Side-chain replacements in a minibinder against CutA

The target was the bacterial divalent-cation tolerance protein CutA: MVMTTCGTPEEADHIAAALVEWKLAACVQKVRISSTYMWEGRVHHDDEVLLLIKSSTDRVPAVSDTIRSLHSYDLPEIIEVPITGGDPDYLEWIGRMTHPD

The starting binder was: SEEEERRRQRRILRRMREFVEEAMRALERGDREAVERALNEAMDEINDNFNELSEALRKRLRRFPRIMYIIIVEEMPEDDELMRLLEEAMEVLR

The predicted pose of the binder on its target:
Amino acid sequence: MVMTTCGTPEEADHIAAALVEWKLAACVQKVRISSTYMWEGRVHHDDEVLLLIKSSTDRVPAVSDTIRSLHSYDLPEIIEVPITGGDPDYLEWIGRMTHPD
Amino acid sequence: SEEEERRRQRRILRRMREFVEEAMRALERGDREAVERALNEAMDEINDNFNELSEALRKRLRRFPRIMYIIIVEEMPEDDELMRLLEEAMEVLR
Repeated sequence: MVMTTCGTPEEADHIAAALVEWKLAACVQKVRISSTYMWEGRVHHDDEVLLLIKSSTDRVPAVSDTIRSLHSYDLPEIIEVPITGGDPDYLEWIGRMTHPD
Repeated sequence: SEEEERRRQRRILRRMREFVEEAMRALERGDREAVERALNEAMDEINDNFNELSEALRKRLRRFPRIMYIIIVEEMPEDDELMRLLEEAMEVLR
């Protein structure tokens, strides 16, 4: 699984659509979040959209590159979270949607 | 070997250019659905081979998904702008 964060719902929708269209993700779930972080010596609070990107491990480098290509941030959050298990039929579906033959 | 790798990368670029040229031909006949299909095939080519691309080539090609995004994911532009974007895509692949 890959996680990234967008500043607007529109950007989140566009990135999610591209990833699915190009078979880089089987599913992208979008979650509205509030973010708190330190930047330039100050605490900031922003409303953002978290993307939970369900993909195959071998696709992750291409997923990451696509996010960097489309993302408006200079330093986008791109974090890989391994899926260590799950329902076999669901995991198999992820593989099929990211490797269609 | 480095030489085999360069040959493989040139082959990937050539196939991507062929798909973009196919999209240009589809646009000339007014088949916008065929434009989209050809460009999705170009995206399949780069993504299926991404892990074998050099870092330099990955950086060089990074603009290609952005151009495809404008054409496929946003509203597909009118013919003049669409041809301009396809020509820009060919420049990226040179």

All structures here are models, and the effects on binding were computed rather than measured.

The first mutant was M43H+R62E. Binder M43 lay against target W22, while binder R62 contacted target S69 and formed a salt bridge with D65, close to R68. The predicted effect on binding was strongly unfavorable. No reliable docking emerged. An acid facing D65 and a more polar neighbor for W22 were both plausible causes.

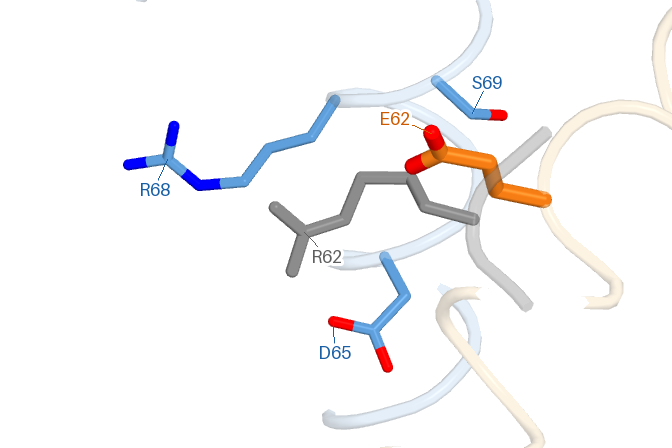
R62E is shown near target D65, R68 and S69, with the old side chain gray, the new one orange and target residues blue. Throughout, dashed lines are the polar contacts of just the one model drawn; a bond that most other predictions lack is treated as absent in the text.

In P65V+E74K, the proline in the binder's third helix had touched target W22 and S69, and the loop glutamate had no steady partner. This mutant was predicted to enhance affinity and became the parent sequence. V65 kept the proline's contacts, while K74 and binder V73 reached target H14. Removing a proline may have steadied the helix, though the lysine could also have contributed.

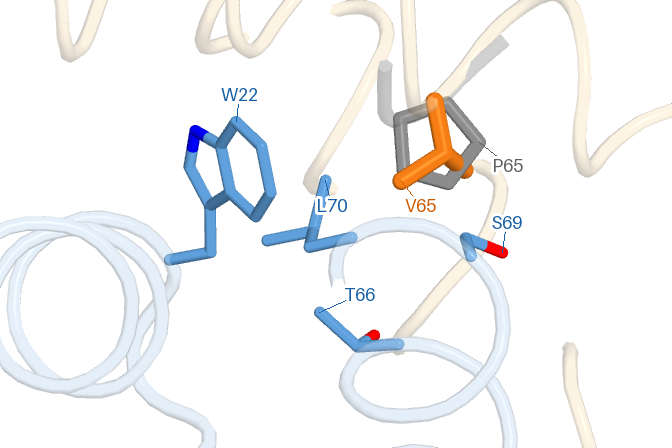
P65V is shown with target W22, T66, S69 and L70.

D44N+R62D replaced the binder's salt-bridge partners for target K23 and D65. The models left this binder less able to bind than the parent sequence. N44 only grazed K23, and D62 hydrogen-bonded to target S69 but put a negative charge beside D65. Losing both charge pairs probably outweighed the new bond.

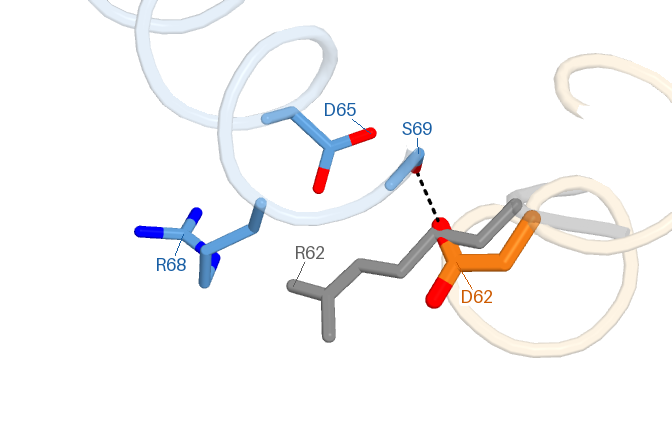
R62D is shown with target D65, R68 and S69.

R62K+M68N changed that same arginine and a binder methionine resting on target W22. The computed effect was unfavorable. Despite keeping the charge, K62 lost the contacts with target D65 and S69 and remained near the positive R68. N68 still touched W22, but a small amide was probably a poorer cover for the ring.

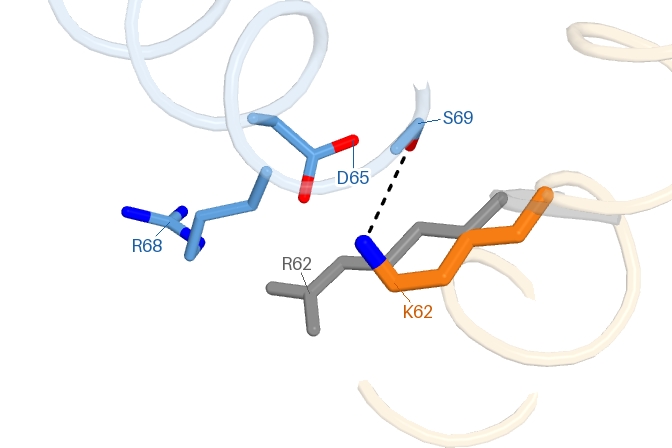
R62K is shown with target D65, R68 and S69.

E36A+L57A removed a binder glutamate near the like-charged target E21 and a leucine with no steady target contact. Affinity was predicted to be about the same, and the parent sequence was retained. Neither alanine engaged the target, so simply relieving the repulsion seemed to offer little.

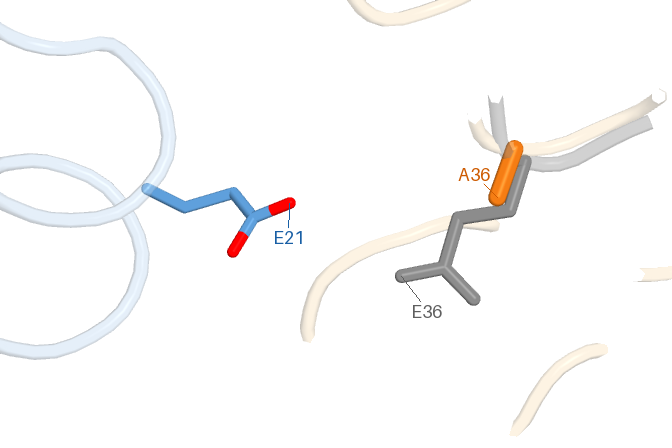
E36A is shown with target E21.

Next came N47F+V73I. Binder N47, in the second helix, had touched target L24 and hydrogen-bonded through its backbone to R59, while binder V73 lay against target H14, A18 and W22. The mutant was expected to bind better and became the parent sequence. F47 kept the asparagine's interactions and added target W22 and A62, and I73 extended to A17 and E21. Both likely buried more nonpolar surface around W22, though their contributions were not separated.

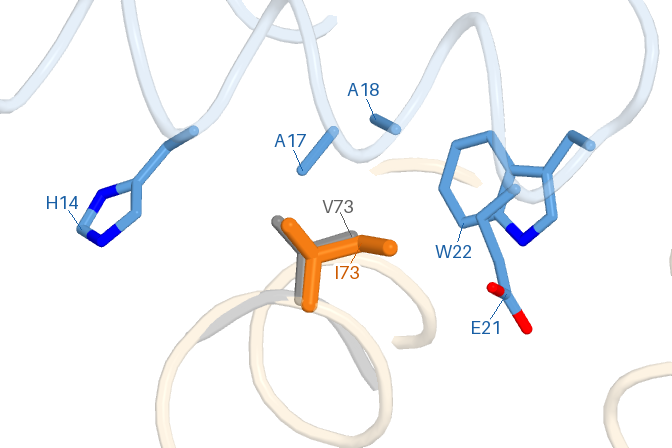
V73I is shown with target H14, A17, A18, E21 and W22.

R62Y+Y69W replaced the arginine paired with target D65 and a binder tyrosine lying against target H14 and L70. The prediction was unfavorable. Y62 hydrogen-bonded to D65, and W69 to the backbone of H14. However, the D65 salt bridge was gone, as was the one from binder D48 to target R59, so the larger rings may have disturbed the fit.

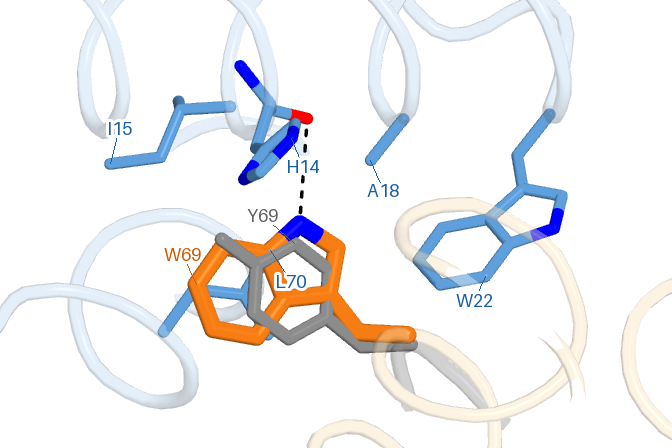
Y69W is shown with target H14, I15, A18, W22 and L70.

In F47E+R66Y, the binder phenylalanine had sat against target W22, L24 and A62, and the arginine against target S69. Predicted affinity fell sharply. E47 kept L24 and the backbone bond to target R59 but lost W22 and A62, while Y66 only brushed target S69 and L70. A carboxylate in place of the ring probably suited this nonpolar patch badly.

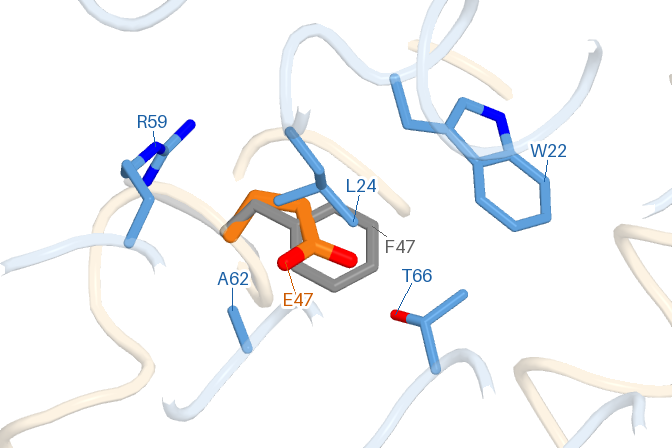
F47E is shown with target W22, L24, R59, A62 and T66.

M43F+F50W enlarged the binder methionine on target W22 and the phenylalanine over target P61, A62 and D65. This binder was modeled as much less able to bind. Both new rings kept those partners, and W50 added a hydrogen bond to D65, but binder N40 lost its bond to target E21. The extra bulk may have shifted the second helix.

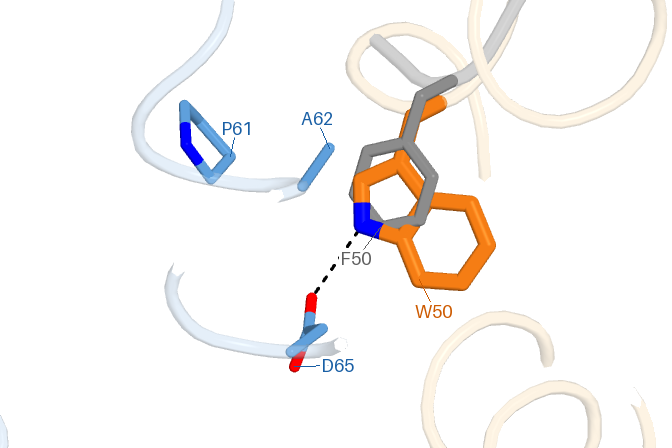
F50W is shown with target P61, A62 and D65.

N40D+R62E changed the binder asparagine bonded to target E21 and the arginine paired with target D65. The computed effect was strongly unfavorable. The binder could not be placed with confidence, plausibly because each new acid would face an acid on the target.

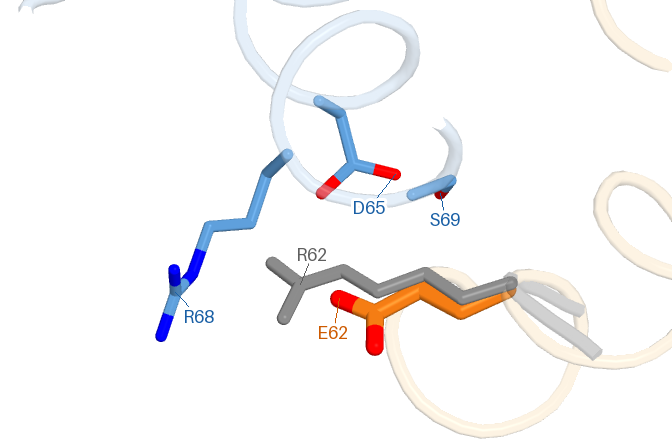
R62E is shown with target D65, R68 and S69, with the mutant laid onto the earlier design's pose.

R62E+I72D replaced the same arginine and a binder isoleucine in marginal contact with target E21 and W22. A large loss of affinity was predicted. Again the models gave no dependable complex. D72 would have added negative charge near E21, and the recurrence with E62 suggested, without isolating it, that an acid facing D65 was costly.

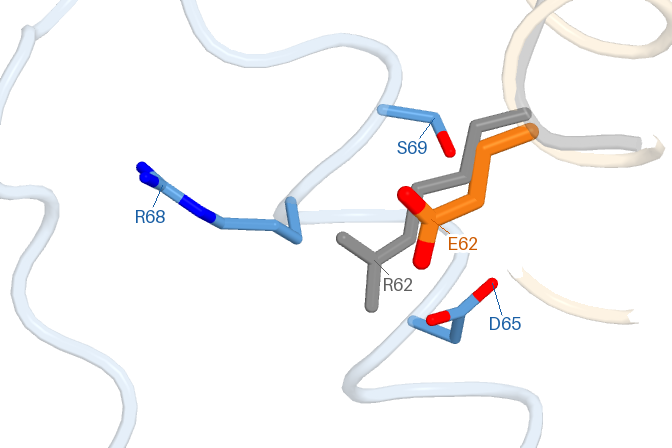
R62E is shown near target D65, R68 and S69, with the mutant superposed on the earlier design's pose.

Q9E+E36R involved a glutamine in the binder's first helix, with no steady target contact, and the glutamate near target E21. The models made this binder better able to bind, and it became the parent sequence. E9 did not engage the target, but R36 formed a salt bridge with E21. Binder Y69 also gained target A18, and binder I72 settled against E21. Since alanine at 36 had brought no apparent benefit, the new attraction was the likeliest explanation.

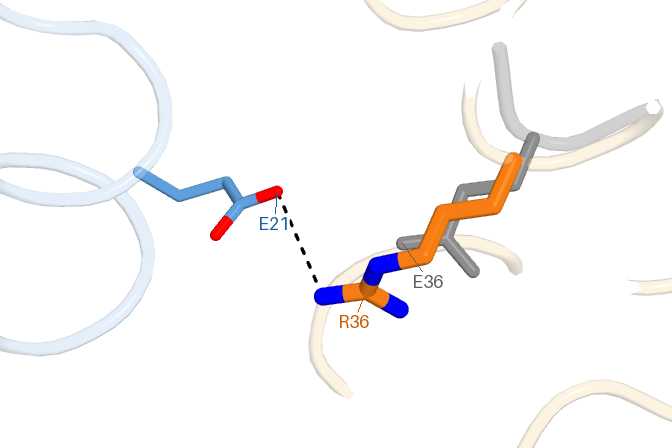
E36R is shown with target E21.

F50V+R66N shortened the binder side chains lying over target P61, A62 and D65 and against target S69. The predicted effect was strongly unfavorable. V50 kept the same neighbors and N66 bonded to the S69 backbone, but binder N40, D44 and F47 lost their polar links to target E21, K23 and R59, respectively. Valine may have been too small to seat the second helix as phenylalanine did.

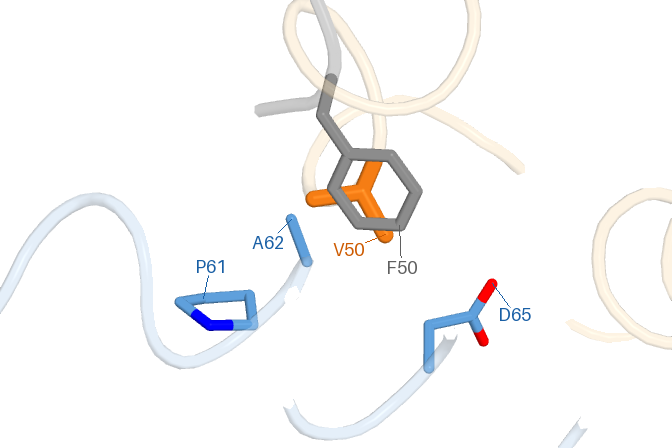
F50V is shown with target P61, A62 and D65.

F50I+Y69F replaced that phenylalanine again and removed the hydroxyl from the binder tyrosine contacting target H14, A18 and L70. Computed affinity was lower. I50 lost target A62, F69 lost A18, and binder D44 and N51 let go of target K23 and D58. Taken with the tryptophan and valine mutants, this suggested that position 50 needed phenylalanine's particular shape.

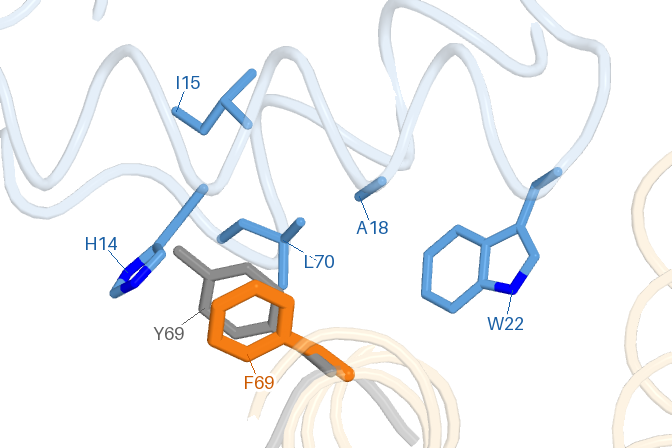
Y69F is shown with target H14, I15, A18, W22 and L70.

F47L+K74L put leucines in place of the binder ring on target W22, L24 and A62 and the loop lysine on target H14. The mutant was expected to bind less well. L74 still touched H14, but L47 no longer reached A62, and the salt bridges from binder D44 and D48 disappeared. Leucine probably filled the site at 47 less completely.

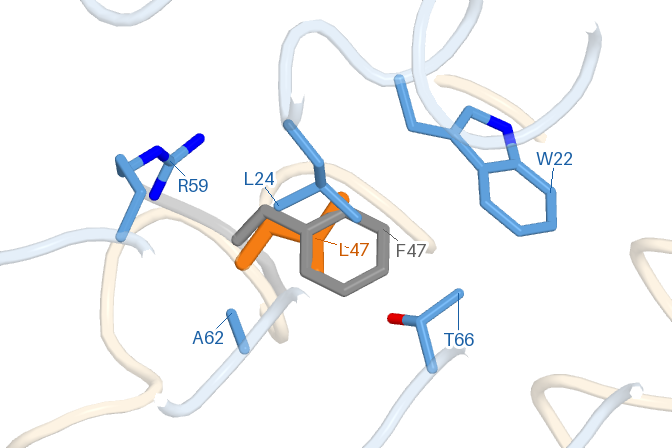
F47L is shown with target W22, L24, R59, A62 and T66.

In M68F+K74R, the binder methionine had contacted target W22 and the lysine target H14. The prediction was strongly unfavorable. Both replacements kept those partners, yet binder N40 lost its hydrogen bonds to target E21 and W22, and binder D44 its bridge to K23. A rigid ring at 68 may have crowded W22, though the arginine could not be excluded.

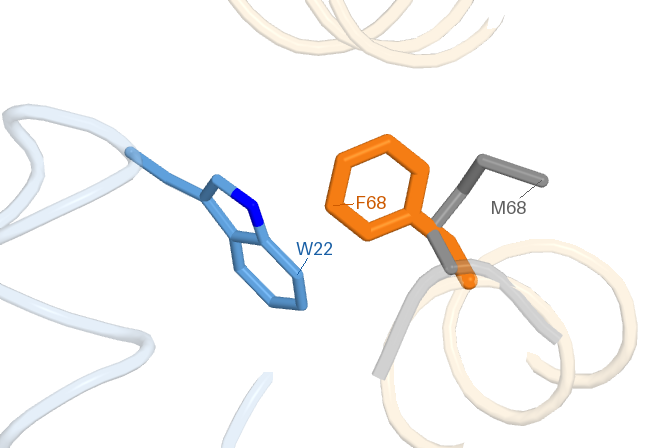
M68F is shown with target W22.

V65I+I73W enlarged the binder valine on target W22 and the isoleucine spanning target H14, A17, A18, E21 and W22. Affinity was predicted to drop steeply. I65 added target S69, but W73 lost H14, and the salt bridges from binder D44 and D48 broke. Tryptophan may have overfilled a site that accommodated valine and isoleucine.

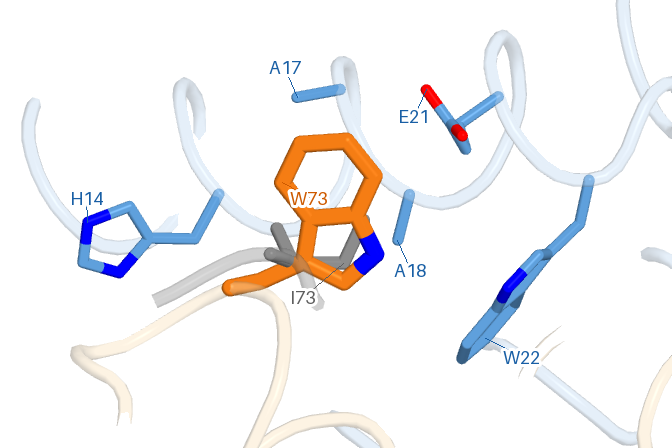
I73W is shown with target H14, A17, A18, E21 and W22.

R62Q+R66Q replaced the binder arginines that both touched target S69, with R62 also bridging to D65 near R68. The models left this binder about as able to bind, and the parent sequence stood. Q62 hydrogen-bonded to D65 and kept S69, while Q66 bonded to the S69 backbone. The salt bridge thus appeared dispensable, perhaps because glutamine still engaged D65 without being repelled by R68.

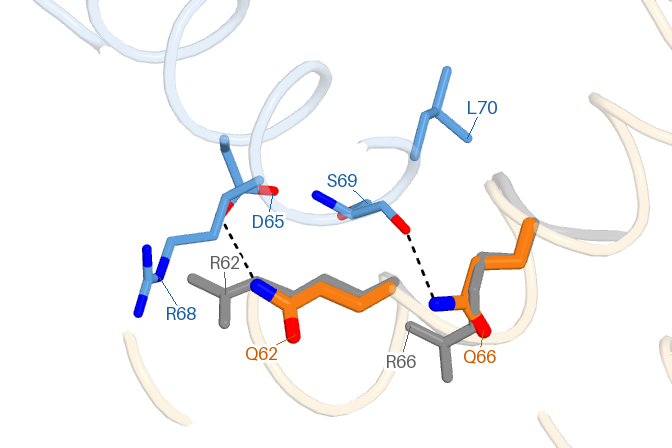
R62Q and R66Q are shown with target D65, R68, S69 and L70.

The best design carried Q9E+E36R+N47F+P65V+V73I+E74K and was predicted to bind far better than the starting binder, with a confidently modeled interface. Its sequence was: SEEEERRRERRILRRMREFVEEAMRALERGDREAVRRALNEAMDEIFDNFNELSEALRKRLRRFVRIMYIIIIKEMPEDDELMRLLEEAMEVLR

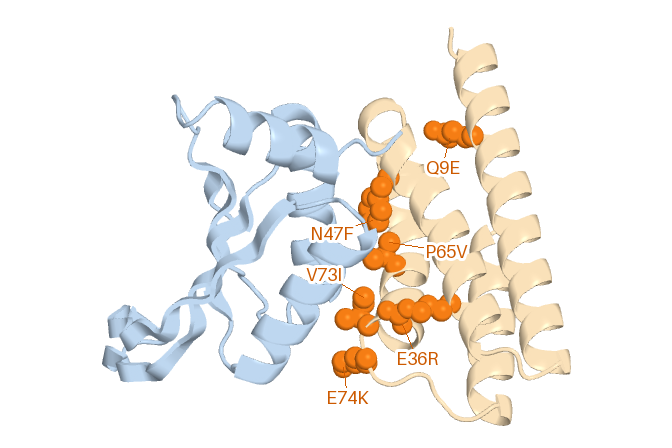
The final complex is shown with the target pale blue, the binder pale orange and the side chains that differ from the start as orange spheres.

Overall, the predictions favored a close nonpolar fit around target W22, supplied by binder M43, F47, V65, M68 and I73. They preferred phenylalanine at 47, reaching target L24 and A62, and at 50, over P61 and A62. Along the target helix carrying H14 and A18, they favored binder Y69 and I73, with K74 alongside. Around this core, the preferred binder residues were complementary polar ones: R36 and N40 for target E21, D44 for K23, D48 for R59, and N51 for the D58 backbone. Binder positions 62 and 66 accepted either arginines or glutamines.

The models argued against acids facing target E21 or D65, polar residues in the W22 patch, smaller side chains at binder 47 or 50, and bulkier rings at 43, 50, 68, 69 or 73. Because the replacements came in pairs, these single-position preferences remained inferences.